Scientist: How does an antibody grip a site that mixes arginine-rich helices, acidic groups, aromatic rings and a glycine-rich loop? The target is bacterial holo-[acyl-carrier-protein] synthase: MIVGLGLDVVEVARVAQALARHGERFLFRCFLPGELARPHDPEHVAGLFAAKEAAFKALGTGWGEGVGWHDVVVERDAAGKPNLTFHGPAQERMQTLGAQRVLVSITHTDHWAAAVVILSL

The starting antibody Fv is: VH: QVQLVQSGAEVKKPGASVKVSCKASGYNFDDSAMNWVRQATGQGLEWMGGMDLFDFGIGYAQKFQGRVTMTTNTAISTAYMELSSLRSEDTAVYYCVRRDNTREGGSYPSIYEPWGQGTLVTVSS VL: QSVLTQPPSASGTPGQRVTISCSGSSSNIGSHFVSWYQQLPGTAPKLLIYSNNKRPSGVPDRFSGSKSGTSASLAIGGLQSEDEADYYCAAGDSSLDSWLVFGGGTRLTVL

Predicted structure:
């Protein structure tokens, strides 16, 4: 049974603008170093950004101390497939929802990125 | 002192556009989101949209989608809201309000302060 | 129609405790932080409560907020004449894709 669903679509140009304006301050506020490939390709970063935004929407984060960017971590398996793990307040919210699994799918073009996150029993 | 100062009152005819400015001071403009909320005389508050200056995300309330445009000039710490195709029911006081994003993370505290002093826009034929 | 439901009016006498309710849904209060605003006549709204139950600096501790399920409440203890104002609750709303939706407001009269 699905207990949470989030979708986010992000323009690559807006992520590129944030990178140009804020540089590594943007990246390290949103991501742990281990989540990022080098060089910091805007299309790839937009995909990861969309995944975290979709996760926040799926969790519904308006209780307790809230969910931060580093509480949702993108990891890659040996084949390069993205997975999400939740920590701290994000994990607590997942438990409150009764969710056992987190599913994520990420896609992008030169112009936009999208991600969907599903929380299930 | 954190402060938002808005442009002066406007009188417009139906079909026209209005652009309200909101100059910020006393904080790092780049670390916040600017929001626009309106209030018709004797009525409640209505969110129109917002722009996050950290990640450049923009949200528009569905009711205003297609008529509202939000922009900024970060060099002078100023946000703008432009509402087009004005109607008499758009007569209202328009407020800018900062969402304080000083907390790191995607889940921000619901800290909407300060509010600008308000800009009266009157639409009459 | 406002997305969040508040009683249109409330009243009390000085020294009393008054509560103002705010009713929403799982798409707003149930999954988003609640904030409360005080609006004195002829002035801009002022943040009173954020993140469900926290007070910004300068707001007296006789103002308190709470949230349970899809409902929120503002309590004003030790009511004073200067508390006569309009009070609005607000939250984000996922189904409307809105950063803020407001209650219709409650006019508090101090008798």
């Amino acid at each position: 049974m699905i207990v949470g669903l989030g979708l986010d679509v992000v323009e690559v140009a807006r992520v590129a603008q944030a990178l140009a304006r804020h540089g590594e301050r943007f990246l390290f506020r949103c991501f742990l170093p281990g989540e990022l490939a080098r060089p910091h390709d805007p299309e790839h970063v937009a995909g990861l950004f969309a995944a975290k935004e979709a996760a926040f929407k799926a969790l519904g984060t308006g209780w307790g101390e809230g969910v931060g960017w580093h509480d949702v971590v993108v990891e890659r398996d040996a084949a390069g497939k993205p997975n999400l793990t939740f920590h701290g307040p994000a994990q607590e919210r997942m438990q409150t929802l009764g969710a056992q699994r987190v599913l994520v799918s990420i896609t992008h073009t030169d112009h936009w990125a999208a991600a969907v996150v599903i929380l299930s029993l | 002192q954190v402060q938002l100062v808005q442009s002066g009152a406007e009188v417009k005819k139906p079909g026209a556009s209005v652009k309200v400015s909101c100059k910020a001071s006393g904080y790092n403009f780049d670390d916040s989101a600017m929001n626009w909320v309106r209030q018709a005389t004797g009525q409640g508050l209505e969110w129109m949209g917002g722009m996050d200056l950290f990640d450049f995300g923009i949200g528009y309330a569905q009711k205003f989608q297609g008529r509202v445009t939000m922009t900024t000039n970060t060099a002078i710490s100023t946000a703008y809201m432009e509402l087009s195709s004005l109607r008499s029911e758009d007569t209202a006081v328009y407020y800018c309000v900062r969402r304080d994003n000083t907390r790191e993370g995607g889940s921000y505290p619901s800290i909407y302060e300060p509010w600008g002093q308000g800009t009266l826009v009157t639409v009459s034929s | 129609q406002s997305v969040l439901t508040q009683p249109p009016s409330a009243s009390g006498t000085p020294g009393q405790r008054v509560t103002i309710s705010c009713s929403g849904s799982s798409s707003n209060i149930g999954s988003h932080f609640v904030s409360w605003y005080q609006q004195l006549p002829g002035t801009a709204p002022k943040l009173l409560i954020y993140s469900n139950n926290k007070r910004p600096s300068g707001v007296p501790d006789r103002f308190s907020g709470s949230k349970s399920g899809t409902s929120a409440s503002l309590a004003i203890g030790g009511l004073q004449s200067e508390d006569e104002a309009d009070y609005y609750c607000a939250a984000g709303d996922s189904s409307l894709d809105s950063w803020l939706v407001f209650g219709g407001g409650t006019r508090l009269t101090v008798l």

Colleague: Both structures and binding effects here are model predictions, so experiments might disagree. Numbering runs sequentially along each chain. Antibody residues are marked heavy or light; unmarked residues are the target's.

Scientist: Heavy Phe54 lies against Phe26 and Arg29, and light Ser31 makes backbone hydrogen bonds with Thr61 and Gly62. What do heavy Phe54Glu and light Ser31Asn do?

Colleague: The modelled interface deteriorates sharply, leaving no reliable pose. A carboxylate probably cannot replace the ring's packing.

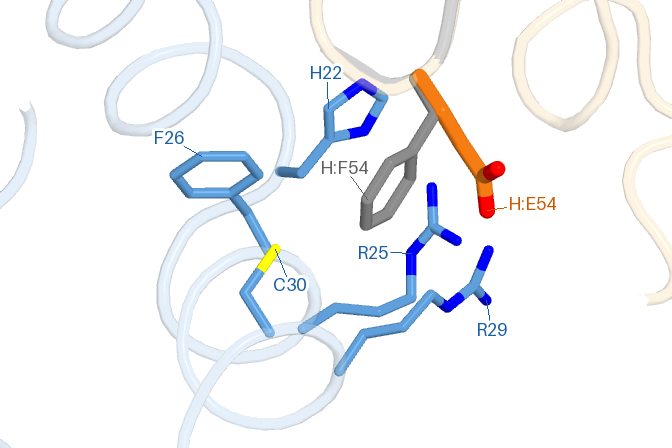
Heavy Phe54Glu overlaid on the earlier pose near Phe26 and Arg29, with the old side chain gray, the new orange and target residues blue. Each close-up shows one of several predicted models, with close polar atoms joined by dashes; some don't hold up in repeat predictions, and the text doesn't count them.

Scientist: Suppose heavy Phe54Glu comes with heavy Asp30Gln, replacing a salt bridge partner of Arg21?

Colleague: That is predicted to be severely damaging too. No dependable pose emerges, and suspicion falls on the shared mutation.

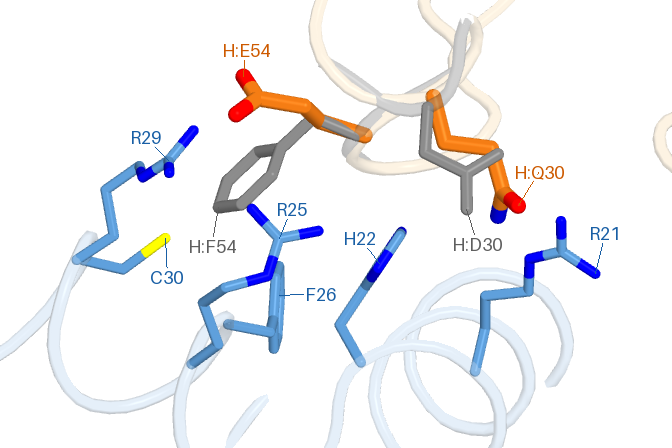
Heavy Phe54Glu and heavy Asp30Gln overlaid on the earlier pose near Arg21, Phe26 and Arg29.

Scientist: Next come heavy Phe56Tyr, heavy Gly57Arg, heavy Tyr108Asp and light Phe33Tyr. The old residues respectively touch Gln17, Ala18 and Arg21; graze Arg14; graze Trp69; and contact Gly62 and Gly66.

Colleague: The modelled interface improves, making this design the reference on which further mutations are built. Heavy Tyr56 adds Arg14 to its contacts, heavy Arg57 meets Arg14 and Trp63, and light Tyr33 hydrogen-bonds to the Gly66 backbone. Heavy Asp108 has no stable partner. Keeping the contacting rings while extending their polar reach may help.

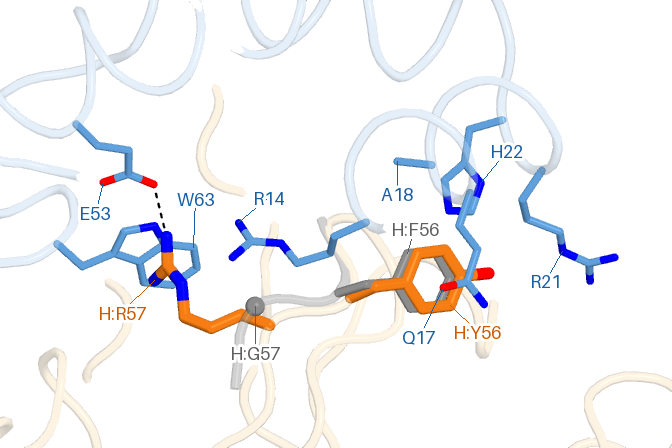
Heavy Phe56Tyr and heavy Gly57Arg near Arg14, Arg21 and Trp63.

Scientist: What about changing both new tyrosines, through heavy Tyr56Trp and light Tyr33Phe, alongside heavy Arg99Asn and light Ser31Gly? That arginine touches Trp63, and the serine now skims the glycine-rich loop.

Colleague: The prediction is strongly damaging, with no trustworthy pose. Tryptophan may be too bulky against the helix, though any of the four could contribute.

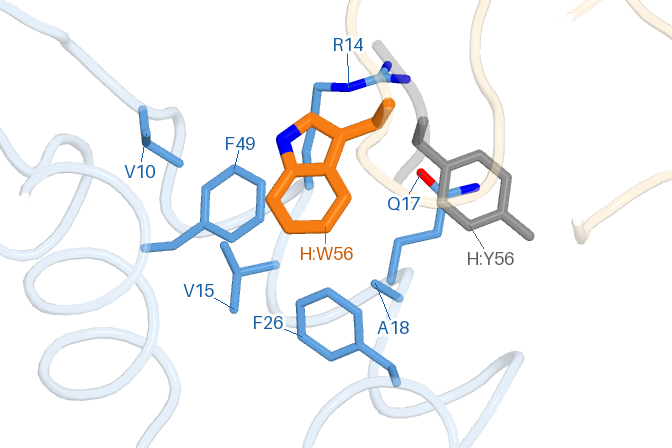
Heavy Tyr56Trp near Arg14, Ala18 and Phe49.

Scientist: And heavy Tyr56Thr with heavy Arg57Phe, where both old residues lean on Arg14?

Colleague: The modelled interface deteriorates badly, and the antibody's placement becomes uncertain. Threonine probably covers too little helix, while phenylalanine lacks arginine's charge and flexibility.

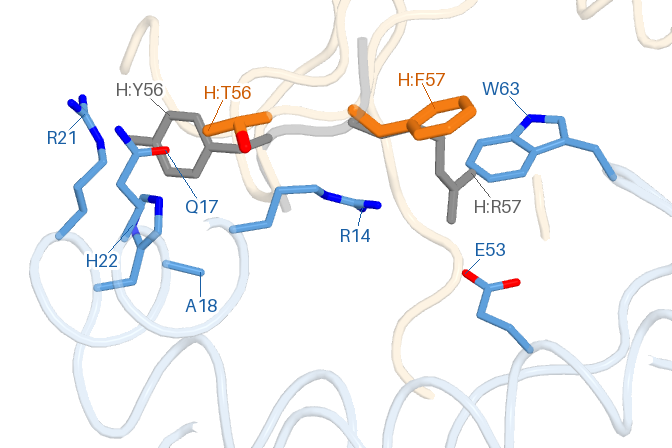
Heavy Tyr56Thr and heavy Arg57Phe near Arg14, Glu53 and Trp63.

Scientist: Heavy Asp55 touches Arg14 and Phe49 near acidic Glu53, and heavy Gly106 grazes Gly68. How do heavy Asp55Tyr and heavy Gly106Leu fare with heavy Tyr56Leu at the helix?

Colleague: Together they are predicted to be very damaging. Heavy Tyr55 reaches Trp63 and Trp69, heavy Leu56 moves toward Val15 and Phe49, and the backbone hydrogen bonds to His22 disappear. The new shapes seem to displace this antibody loop.

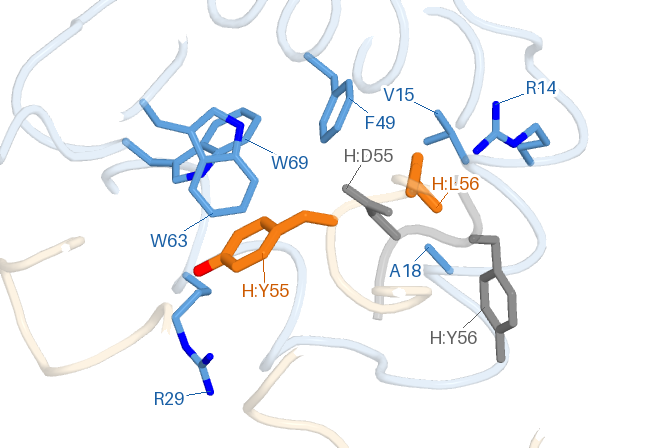
Heavy Tyr56Leu and heavy Asp55Tyr near Val15, Phe49 and Trp63.

Scientist: Consider heavy Asp55Thr at that spot near Glu53, plus heavy Asp100Glu and heavy Glu104Trp. Heavy Asp100 has no lasting contact, while heavy Glu104 forms a salt bridge with Arg29.

Colleague: This combination is predicted to be advantageous and becomes the reference. The pose shifts: heavy Thr55 keeps Phe49, and heavy Arg57 gains a salt bridge to Asp8, though it also nears positive Lys57. Heavy Trp104 only brushes the Trp69 region, and heavy Glu100 stays unengaged. Removing a negative charge beside Glu53 plausibly helps, but that change is not isolated.

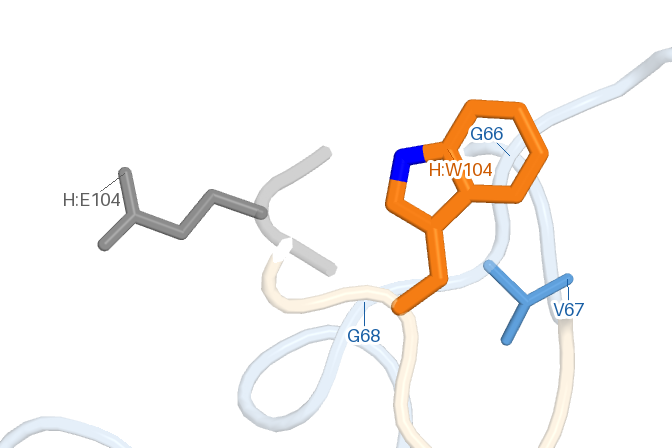
Heavy Glu104Trp near Gly66, Val67 and Gly68, with the old antibody overlaid on the new pose.

Scientist: Now take heavy Asp31Asn, heavy Phe54Trp, heavy Tyr56Arg and light Tyr33Phe. The aspartate pairs with Arg25 and Arg29, both heavy-chain rings rest on helical residues, and light Tyr33 bonds to the Gly64 backbone.

Colleague: The modelled interface deteriorates greatly, without a credible pose. Removing an acid and adding arginine probably suits this positive surface poorly.

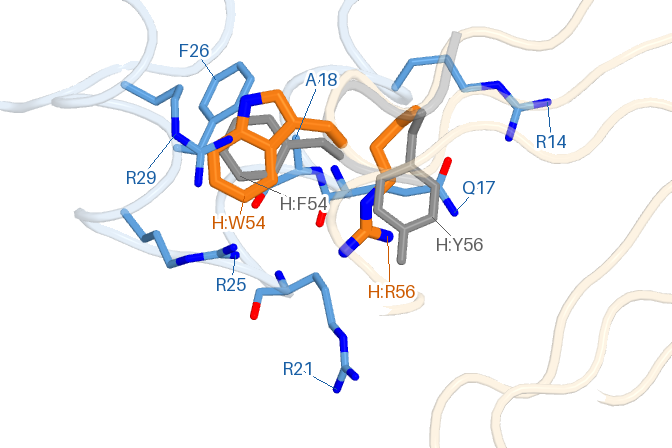
Heavy Phe54Trp and heavy Tyr56Arg overlaid on the earlier pose near Arg14, Arg21 and Phe26.

Scientist: What if that same aspartate changes through heavy Asp31Glu, with light Gly30Thr at a position lacking stable contact?

Colleague: Here the modelled interface improves, and both mutations enter the reference. Heavy Glu31 keeps both salt bridges, while light Thr30 finds no partner. The longer acid may reach more comfortably, but the contacts do not explain the gain.

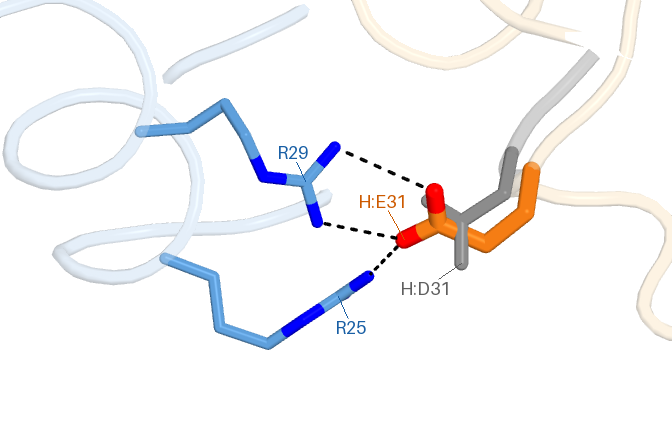
Heavy Asp31Glu beside Arg25 and Arg29.

Scientist: Heavy Arg57 pairs with Asp8, heavy Ile58 touches Arg14, and light Ser98 touches Trp63. Heavy Arg103 pairs with Glu53, lies against Trp63 and makes a backbone hydrogen bond with Trp69. What follows from heavy Arg57Lys, heavy Ile58Gln, heavy Arg103Tyr and light Ser98Ile?

Colleague: They are predicted to be highly damaging. In a shifted pose, heavy Lys57 pairs with Asp8 and Glu53, and heavy Gln58 hydrogen-bonds to Arg14, but heavy Tyr103 and light Ile98 disengage. Losses around Trp63 apparently outweigh the new polar contacts.

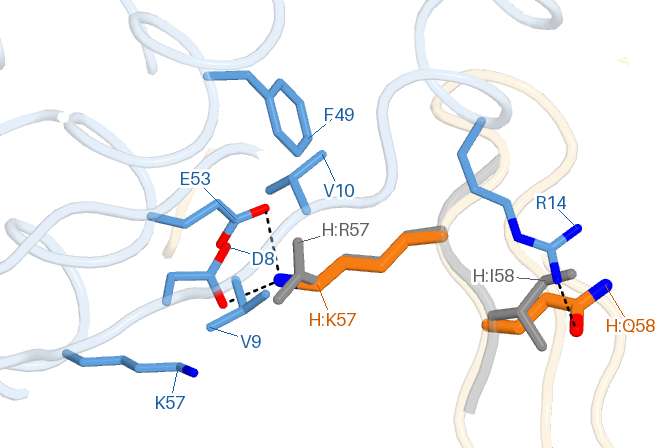
Heavy Arg57Lys and heavy Ile58Gln near Asp8, Arg14 and Glu53.

Scientist: How about replacing that Glu53 partner through heavy Arg103Asn, with heavy Pro109Met and light Asp97Ala? The proline sits against Trp63 and Gly64, and the aspartate pairs with Lys57.

Colleague: The modelled interface deteriorates steeply. Heavy Asn103 retains only the backbone bond with Trp69, and the other two lose contact. Giving up two salt bridges and Trp63 packing is the likely cost.

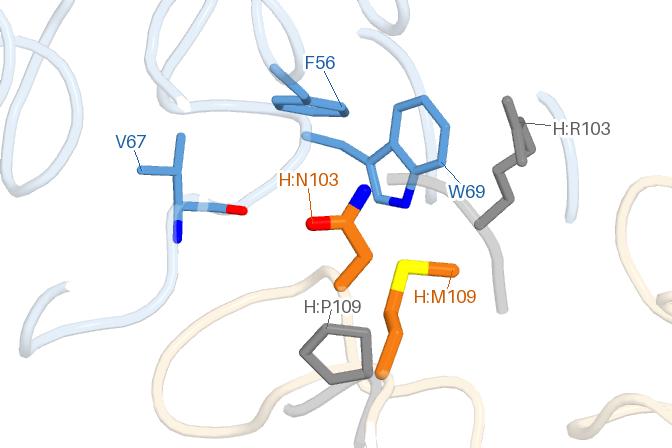
Heavy Arg103Asn and heavy Pro109Met near target Phe56, Val67 and Trp69, with the old antibody overlaid.

Scientist: In the reference, heavy Trp104 hydrogen-bonds to Glu53 and nestles among target Phe56, Gly62, Trp63 and Trp69. Heavy Gly106 grazes Gly64. What of heavy Trp104Glu and heavy Gly106Ala, with heavy Tyr56Val at the helix?

Colleague: The predicted effect is severely damaging. Heavy Glu104 and heavy Ala106 hold nothing, heavy Val56 gives up Gln17 and Arg21, and salt bridges to Asp8 and Arg21 vanish. An acid probably fits poorly among aromatic rings beside Glu53.

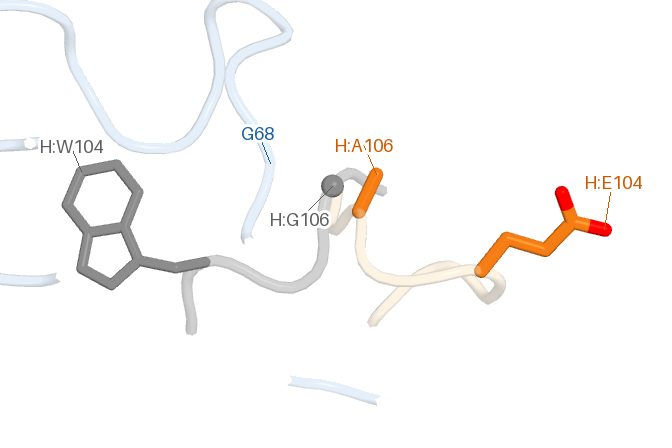
Heavy Trp104Glu and heavy Gly106Ala near Gly68, with the old antibody overlaid.

Scientist: And heavy Arg103Tyr with light Tyr33Arg, replacing partners of Glu53 and Gly64 respectively?

Colleague: The modelled interface deteriorates markedly. Light Arg33 gains a salt bridge to Glu65, and heavy Tyr103 touches Trp63 and Trp69, but neither it nor heavy Trp104 bonds to Glu53. Packing alone seems unable to replace the charge pair.

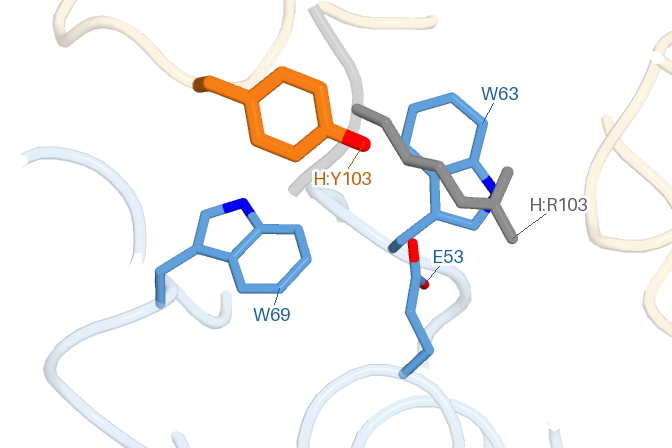
Heavy Arg103Tyr near Glu53, Trp63 and Trp69, with the old antibody overlaid.

Scientist: Heavy Arg103Thr and light Ser98Ala both alter residues touching Trp63. What happens?

Colleague: They are predicted to be damaging, though less drastically. Both positions disengage, and heavy Trp104 loses its hold on target Glu53, Phe56 and Trp63. Heavy Arg103 may therefore help position its neighbor.

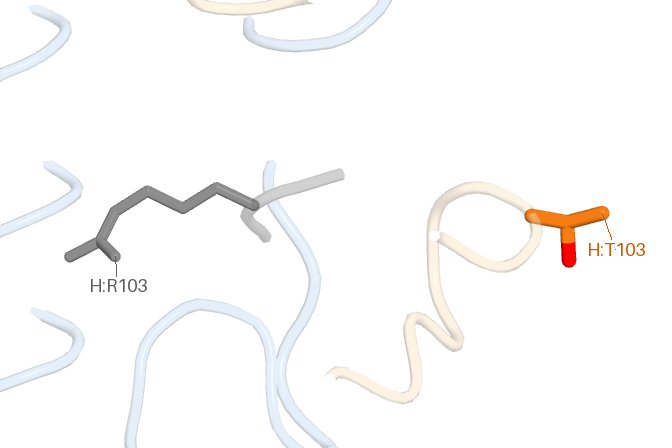
Heavy Arg103Thr with the old antibody overlaid and no target residue close enough to draw.

Scientist: What about heavy Phe54His, heavy Gly105Phe and heavy Ser107Asp? The phenylalanine contacts His22, Arg25, Phe26 and Arg29, the glycine has no stable partner, and the serine skims Gly64.

Colleague: The modelled interface deteriorates sharply. The pose moves, with heavy Phe105 now against His22 and Phe26, heavy His54 merely grazing Arg14, and heavy Glu31 losing both salt bridges. The new phenyl ring may take over the patch the old one vacates.

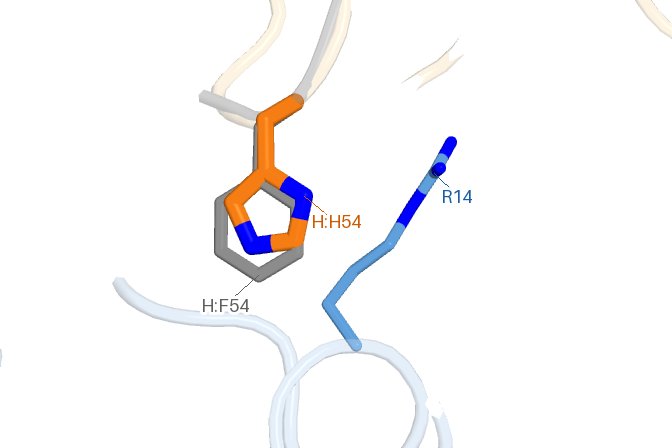
Heavy Phe54His near Arg14, with the old antibody overlaid.

Scientist: Suppose heavy Phe54Trp and heavy Tyr56Leu change the helix contacts, while heavy Arg103Asn and heavy Pro109Phe change those with Trp63?

Colleague: That is predicted to be strongly damaging, and no pose is convincing. Disturbing both patches probably leaves too little anchorage.

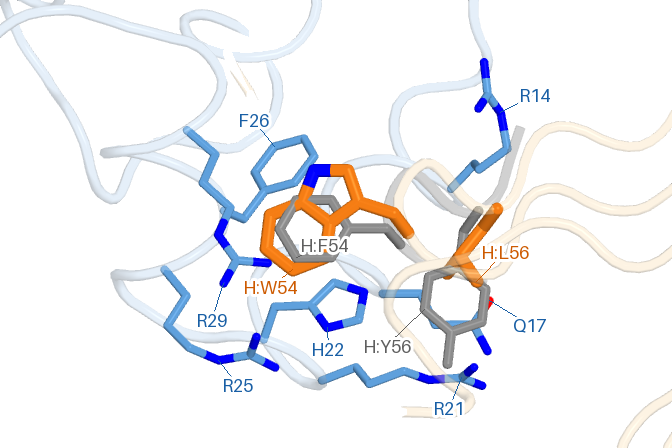
Heavy Phe54Trp and heavy Tyr56Leu near Arg14, His22 and Phe26.

Scientist: Which design is best overall?

Colleague: The standing reference, whose modelled interface is confidently placed and far better than the starting one. It carries heavy-chain Asp31Glu, Asp55Thr, Phe56Tyr, Gly57Arg, Asp100Glu, Glu104Trp and Tyr108Asp, plus light-chain Gly30Thr and Phe33Tyr: VH: QVQLVQSGAEVKKPGASVKVSCKASGYNFDESAMNWVRQATGQGLEWMGGMDLFTYRIGYAQKFQGRVTMTTNTAISTAYMELSSLRSEDTAVYYCVRRENTRWGGSDPSIYEPWGQGTLVTVSS VL: QSVLTQPPSASGTPGQRVTISCSGSSSNITSHYVSWYQQLPGTAPKLLIYSNNKRPSGVPDRFSGSKSGTSASLAIGGLQSEDEADYYCAAGDSSLDSWLVFGGGTRLTVL

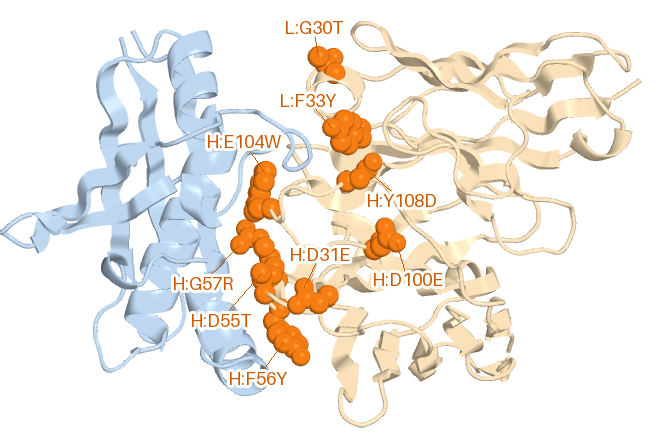
The final complex, with the target pale blue, the antibody pale orange and side chains differing from the start as orange spheres.

Scientist: So what does this target want from a binder?

Colleague: The predictions favor acids at heavy 30 and 31, facing Arg21, Arg25 and Arg29, with phenylalanine at heavy 54 and tyrosine at heavy 56 against the helices. Around Asp8 and Glu53, they favor small, neutral threonine at heavy 55 and arginines at heavy 57 and 103. Heavy Trp104 and heavy Pro109 cover the Trp63 region, while light Tyr33 hydrogen-bonds to the loop backbone.

Because the mutations come in groups, each preference is an inference. Still, the predictions argue against resizing or charging the rings at heavy 54 and 56, placing acids beside Glu53, or trading away heavy Arg103, even for new contacts elsewhere.